Researcher: How does a small helical binder grip a helix whose exposed leucines and isoleucines lie among polar and charged side chains? That is the problem posed by 6857_t:CDS:1 from Funneliformis, shown here as what may be a single domain.

The target sequence is MQSQQVRNKILSIRSTLNYNRIYTPTRDELQLIAAQTKDKLTGLSFLNLSIRFETNRLHLYDTSIIDSLSDQLWDSSTSYQQEQWTAYANDVNEINLSILRANEDLLKRISGLTEPQIVNSDFEQNFFFGVSFP

The starting 93-residue minibinder is SAELLSEEQLEEIVKRLLAILIKIALGADDPEYERKVKEIRRADADALREFLRENYDDIQRALDRLKERYADNPQALADVDLVFSYFERFLSQ

Modeller: It must cover the hydrophobic groups without leaving polar ones buried and unpaired. All structures and binding effects here are computed, not measured. Replacements are in the binder, and the residues they touch are the target's.

Researcher: The first trial is L5Q/S6Y/I24Q/K36I. In the opening loop, L5 grazes I99 and N103, and S6 has no steady partner. I24 brushes the T114 region, and K36 lies against F128. Does this improve complementarity?

Modeller: Yes, predicted binding improves, and this becomes the parent sequence. The pose shifts: Q5 meets I99 and hydrogen-bonds to N103, Y6 lies across Q36, T37 and K38, Q24 touches T114, and I36 touches V131. Binder E8 gains a salt bridge to K38. The loop plausibly adds an anchor, though no replacement is isolated.

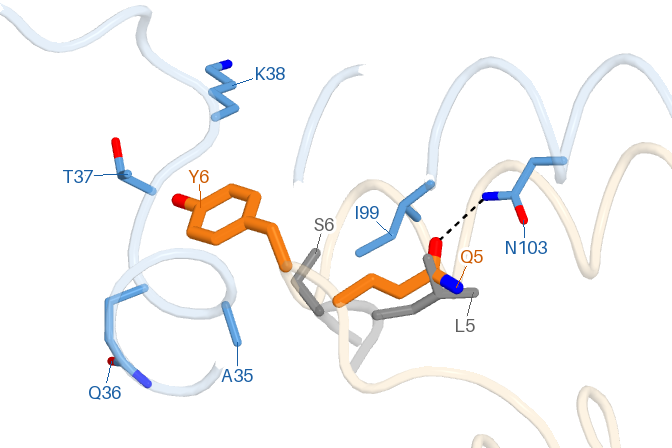
S6Y and L5Q near target Q36, T37, K38, I99 and N103, with old side chains gray, new ones orange and target residues blue. Only one of the repeated predictions is pictured each time, with dashes for its possible hydrogen bonds; the text goes by what most predictions agree on, which may be fewer bonds.

Researcher: E3 touches I99, while I13, in helix 1, rests on N103 and L107. Suppose E3P/I13L is introduced. What happens?

Modeller: Binding likely improves, so both carry forward. P3 has no steady contact, L13 keeps the same partners, and binder Y86 loses its hydrogen bond to N103. Leucine favors helices more than isoleucine does, which may help, but the contacts don't explain the gain.

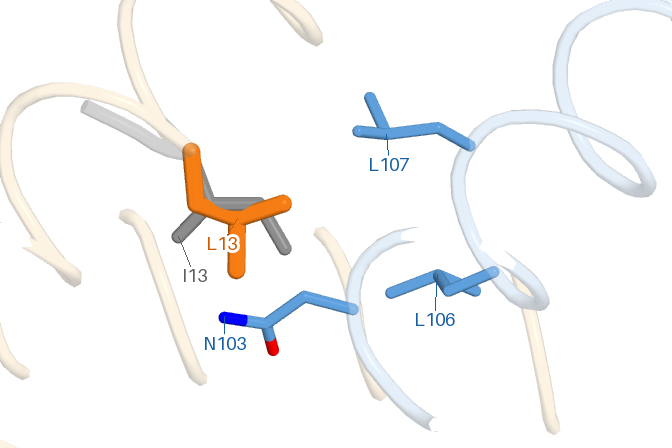
I13L beside target N103, L106 and L107.

Researcher: Q5 holds I99 and N103, A25 grazes E124, and D79, in helix 4, touches L106 and salt-bridges R109. Tell me whether Q5N/A25Q/D79P gains or loses affinity.

Modeller: It loses a great deal of predicted affinity. N5 only brushes A35 through K38, and binder Y6 leaves its patch. Q25 reaches E124. P79 touches R109 and I110 but cannot form the salt bridge, and proline may distort the helix.

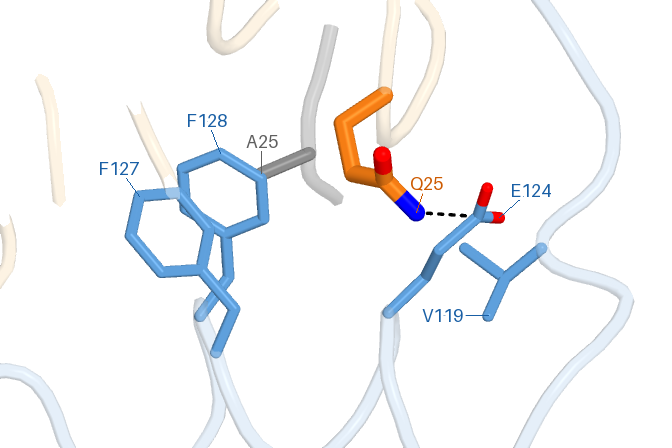
A25Q near target E124, F127 and F128.

Researcher: Q24 touches T114. In helix 3, E54 has no steady partner and R65 grazes F123. Does Q24V/E54L/R65Y improve the fit?

Modeller: No, predicted binding is about unchanged, and the parent sequence stays. V24 keeps T114, V24 and Y65 both meet F123, and L54 skims S132. Binder I20 loses L107 and binder L66 loses L113, perhaps cancelling any benefit.

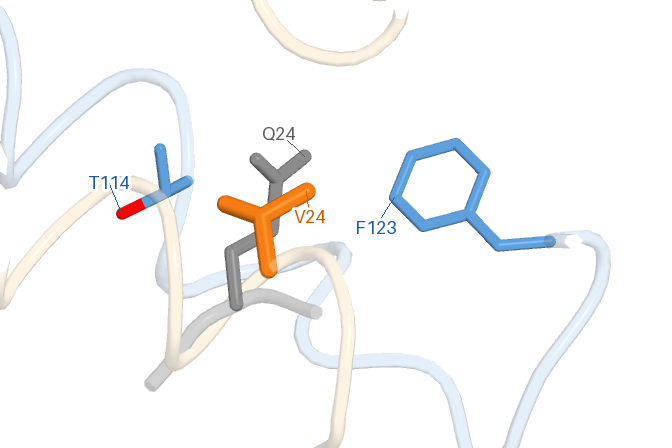
Q24V with target T114 and F123.

Researcher: Q5 pairs with I99 and N103, Q9 rests on L100, R35 has no partner, and V80 brushes I110. What would Q5R/Q9F/R35K/V80L do?

Modeller: Binding would probably weaken sharply. F9 meets N103 and L107, and L80 meets L113, but R5 and K35 hold nothing. The pose shifts and binder Y6 loses Q36 through K38, suggesting that the new hydrophobic contacts cannot make up for a dislodged loop.

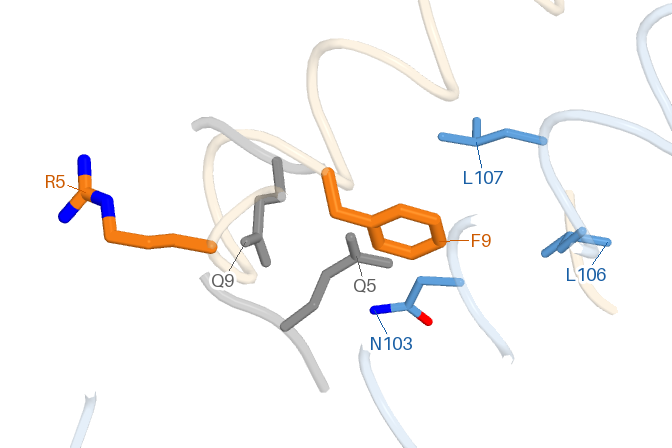
Q9F and Q5R near target N103, L106 and L107, with the old binder laid onto the new pose.

Researcher: L4 grazes L32, A35 and I99, L13 covers N103 and L107, and D58 brushes F127. Y70 touches L113 and hydrogen-bonds to its backbone. Does L4M/L13N/D58L/Y70W gain or lose affinity?

Modeller: It loses affinity in the prediction. The pose shifts, M4 meets A35, L58 has no partner, and W70 preserves both L113 interactions. N13 keeps only N103, and binder I20 also leaves L107. Uncovering that leucine may outweigh the hydrogen bonds that binder R69 and Y86 gain.

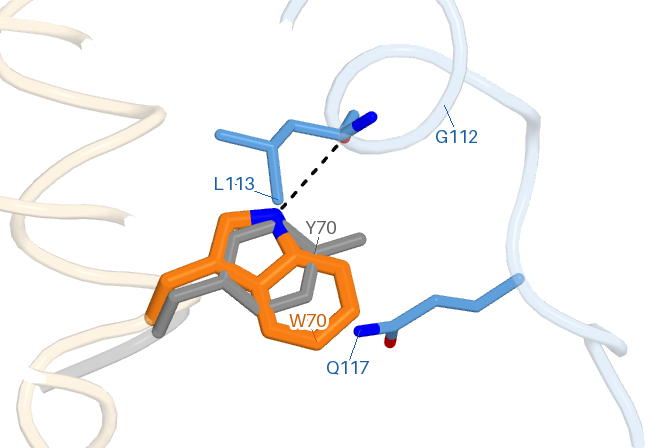
Y70W near target G112, L113 and Q117.

Researcher: L17 lies on L107 and I110, F51 on V131 and F133, and L82 on L106, while E54 is free. Does L17H/F51I/E54T/L82F improve complementarity?

Modeller: No, predicted binding is far worse, and the pose is too uncertain to read contacts from. Polar histidine facing a hydrophobic patch is one suspect, and a bulkier residue 82 is another.

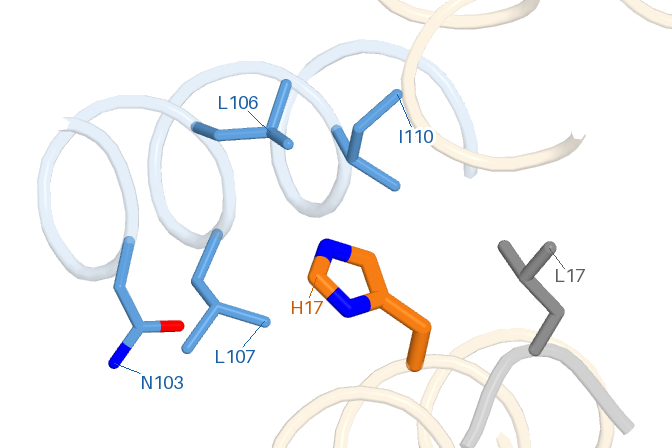
L17H with target N103, L106, L107 and I110.

Researcher: L4 lightly touches L32, A35 and I99, and Y6 spans Q36 through K38. Suppose we introduce L4K/Y6F.

Modeller: Binding would probably weaken greatly. K4 finds no partner and F6 only skims A35, while binder Q5 loses its hydrogen bond and Q9 loses L100. Tyrosine's hydroxyl may suit that polar patch, although the added charge could also unsettle the loop.

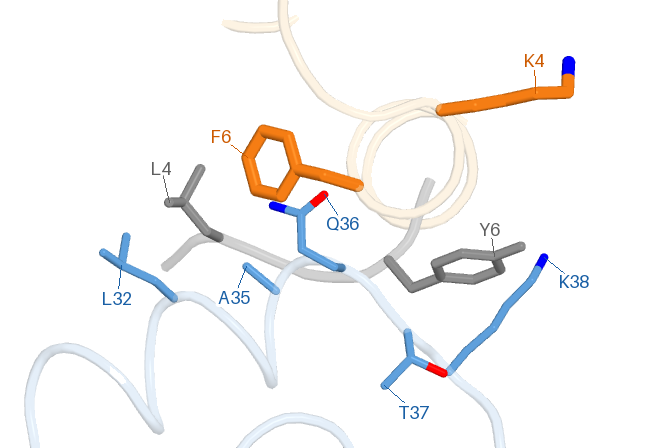
Y6F and L4K near target L32 and A35 through K38.

Researcher: With Y6 on that patch and D58 brushing F127, tell me how Y6S/D58S fares.

Modeller: It loses predicted affinity. S6 touches only A35, and S58 nothing steadily. Serine has a hydroxyl but probably lacks the reach and surface to cover the patch.

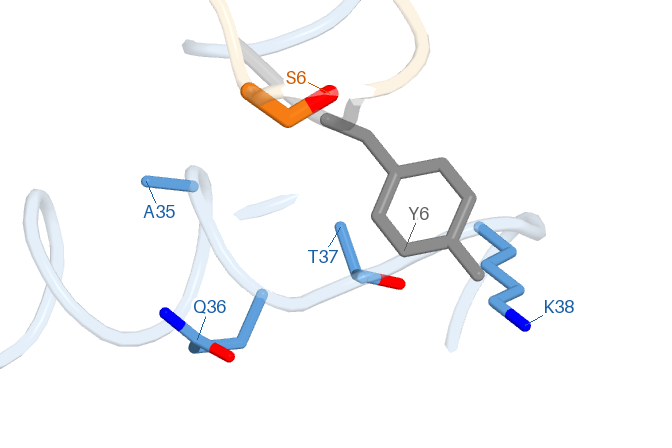
Y6S beside target A35 through K38.

Researcher: R16, in helix 1, salt-bridges E104 and touches L107, while I36 now has no steady partner. Does R16T/I36F improve the interface?

Modeller: No, modelled binding stays about level. T16 keeps L107 without the salt bridge, and F36 remains free. In a shifted pose, binder Q24 and Y86 gain hydrogen bonds to the T114 backbone and N103, which may compensate.

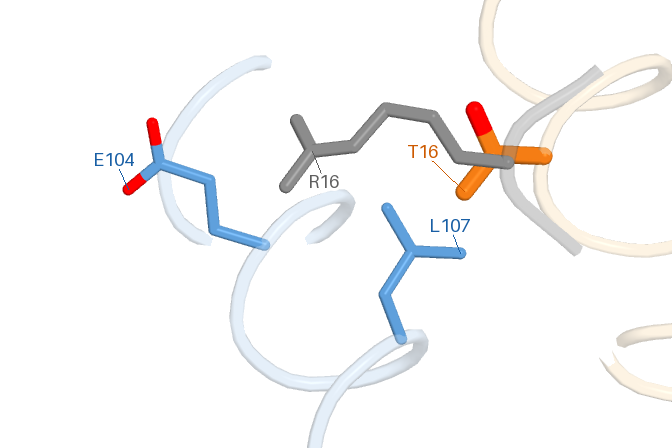
R16T with target E104 and L107.

Researcher: E39 touches F133, F51 touches V131 and F133, and A62 has no partner. What would happen with E39K/F51L/A62V?

Modeller: Probably little change at all. K39 keeps F133, L51 meets F128 and F133, and V62 reaches F123 and F127, while binder L17 loses I110. Extra contact with the target's aromatic tail seems to offer little net benefit.

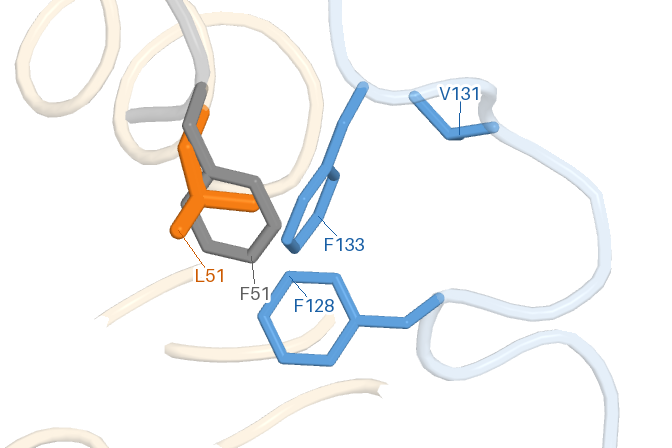
F51L near target F128, V131 and F133.

Researcher: E7 and L26, in helix 1, have no steady partners, and D58 grazes F127. Does E7P/L26M/D58L gain or lose affinity?

Modeller: It gains predicted affinity and becomes the parent sequence. P7 merely brushes A35, and M26 and L58 hold nothing, so the contacts don't explain it. Proline at the start of the helix might steady the neighboring loop.

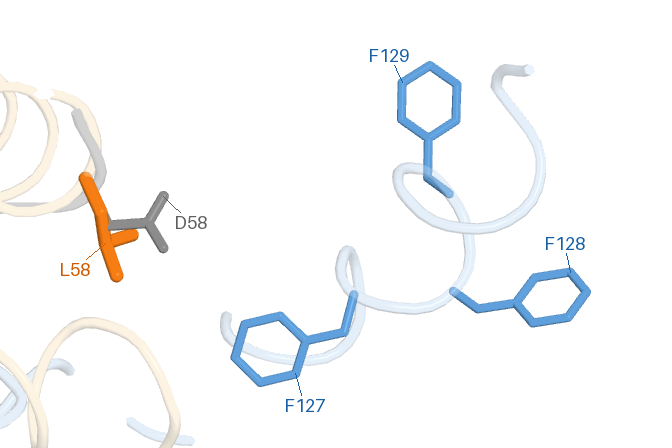
D58L near target F127, F128 and F129.

Researcher: Q9 touches L100, R16 holds E104 and L107, Q24 touches T114, and S85 is free. Does Q9M/R16K/Q24G/S85D improve complementarity?

Modeller: No, predicted binding is essentially unchanged. M9 adds I99, K16 keeps the salt bridge and L107, G24 makes a backbone hydrogen bond with I118, and D85 stays free. These positions appear tolerant.

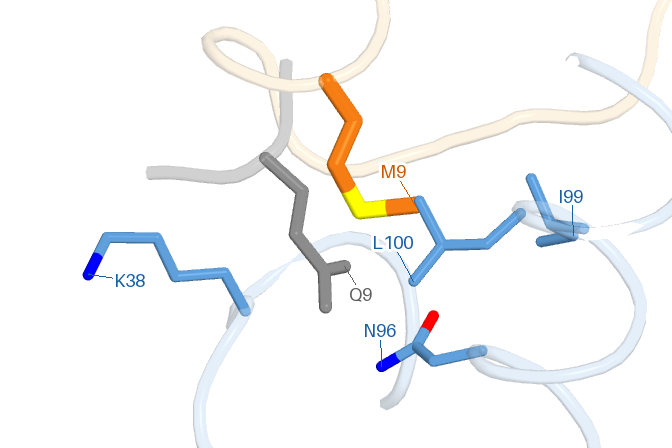
Q9M near target K38, N96, I99 and L100.

Researcher: Y6 covers Q36 through K38, and F84, in helix 4, has no target partner. Suppose Y6S/F84R is introduced.

Modeller: Binding would probably weaken. The pose shifts, S6 just grazes A35, and R84 makes no steady contact. Losing the tyrosine is the likelier cause, though an effect of R84 on the fold remains possible.

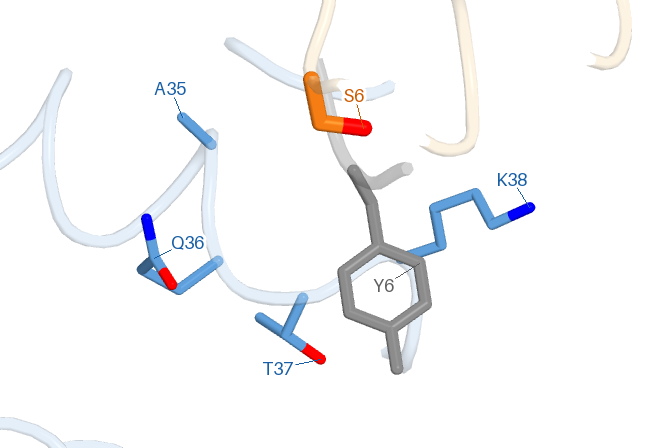
Y6S with target A35 through K38.

Researcher: L4 brushes L32, A35 and I99, Y6 sits on its patch, and E8 salt-bridges K38. Tell me whether L4F/Y6F/E8K gains or loses.

Modeller: It loses affinity, by prediction. The pose shifts, with both phenylalanines meeting Q31 and I99, and F6 also reaching A34, I95 and N96. K8 still touches K38, but like charges replace the salt bridge. The relocated loop apparently fits less well despite its new contacts.

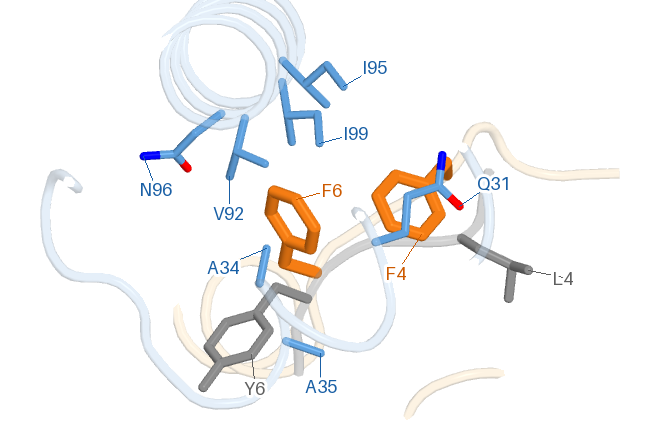
Y6F and L4F near target Q31, A34, I95, N96 and I99, with the old binder laid onto the new pose.

Researcher: Q5 touches I99 and hydrogen-bonds to N103, and A76 rests on L113. Does Q5L/A76T improve the fit?

Modeller: No, computed binding is about the same. In a shifted pose, L5 keeps I99 and T76 keeps L113. The hydrogen bond thus looks dispensable. Contact with I99 may matter more, since asparagine and arginine both lose it in far weaker predicted designs.

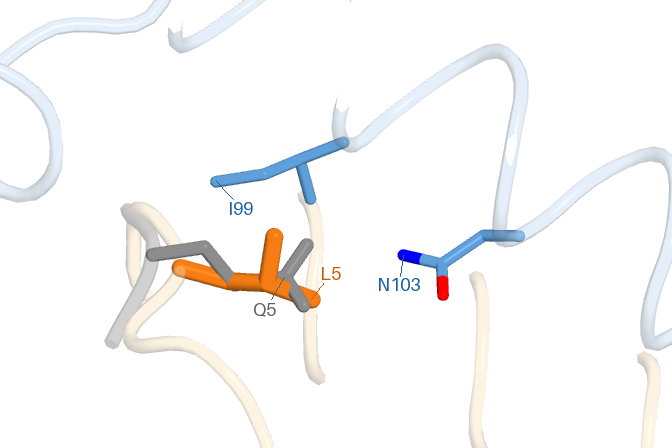
Q5L near target I99 and N103, with the old binder laid onto the new pose.

Researcher: L13 covers N103 and L107, L17 covers L107 and I110, L82 touches L106, and V83 touches L106 and I110. What would L13F/L17I/L82I/V83I do?

Modeller: Binding would likely weaken sharply. F13 adds L106, I17 loses I110, and I82 and I83 keep their partners. The pose shifts, separating binder D79 from R109 and binder Y86 from L106. Every replacement is hydrophobic, so shape probably matters here.

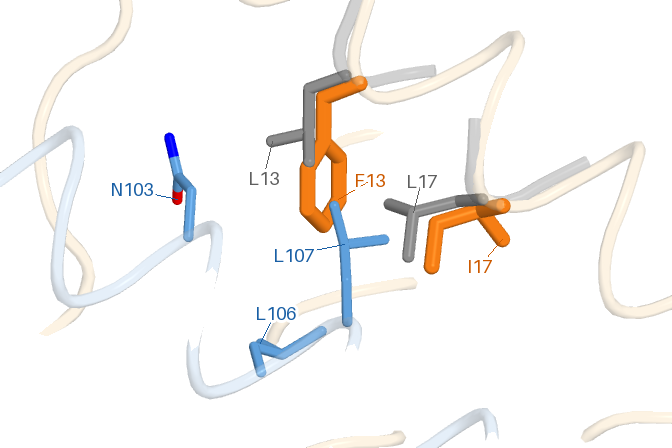
L13F and L17I near target N103, L106 and L107, with the old binder laid onto the new pose.

Researcher: L4 skims L32, A35 and I99, and Y56 has no partner. Does L4I/Y56W gain or lose affinity?

Modeller: Neither; predicted affinity is about unchanged. I4 settles against A35 and W56 stays free, consistent with conservative replacements outside the main interface.

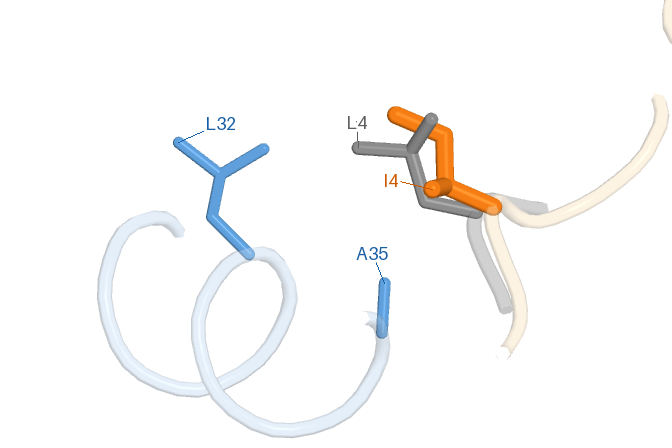
L4I beside target L32 and A35.

Researcher: L4 has those light contacts, Y6 spans Q36 through K38, and R16 holds E104 and L107. Does L4K/Y6S/R16K improve complementarity?

Modeller: No, predicted binding worsens. K16 keeps both partners, but K4 only grazes A35 and I99, and S6 touches just A35. The pose shifts and binder E8 loses its salt bridge to K38, again pointing to a weakened loop anchor.

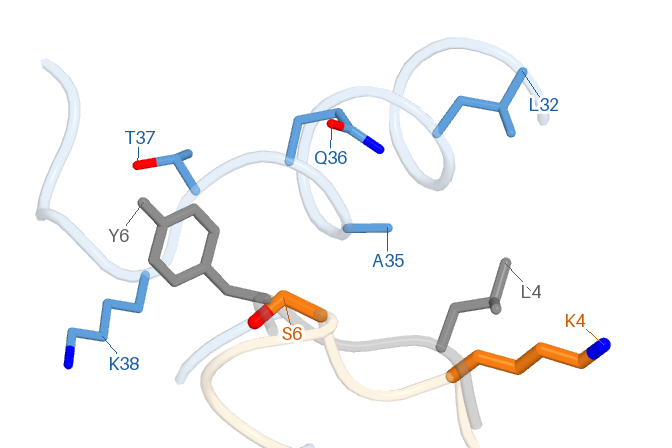
Y6S and L4K near target L32 and A35 through K38.

Researcher: Which design is best overall?

Modeller: The one combining L5Q/S6Y/I24Q/K36I, E3P/I13L and E7P/L26M/D58L. It is predicted to bind far better than the start, with a confidently modelled interface.

Its sequence is SAPLQYPEQLEELVKRLLAILIKQAMGADDPEYERIVKEIRRADADALREFLRENYDLIQRALDRLKERYADNPQALADVDLVFSYFERFLSQ

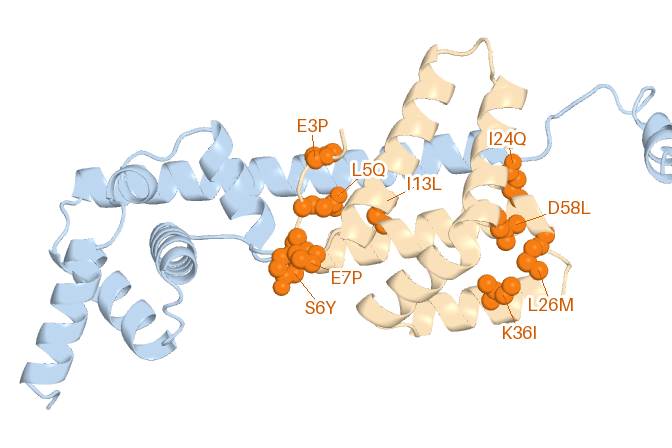
The final complex, with the target pale blue, the binder pale orange and side chains that differ from the start as orange spheres.

Researcher: What does this target want from a binder?

Modeller: The predictions favor well-fitted aliphatic side chains along its helix: binder L13, L17, I20, L82 and V83 over target L106, L107 and I110. Binder L66, Y70 and A76 surround target L113, with Y70 bonding to its backbone, and binder D79 pairs with target R109.

In and beside the binder's opening loop, they favor tyrosine at 6 against target Q36 through K38, glutamate at 8 facing K38, and glutamine or leucine at 5 against target I99. Binder positions 16 and 24 are more permissive, and added contact with the target's aromatic tail brings no clear gain.

They argue against replacing binder Y6, putting polar residues at 13 or 17, reshaping the central leucines together, or placing proline at 79. Those changes all come with other replacements, so individual blame remains an inference.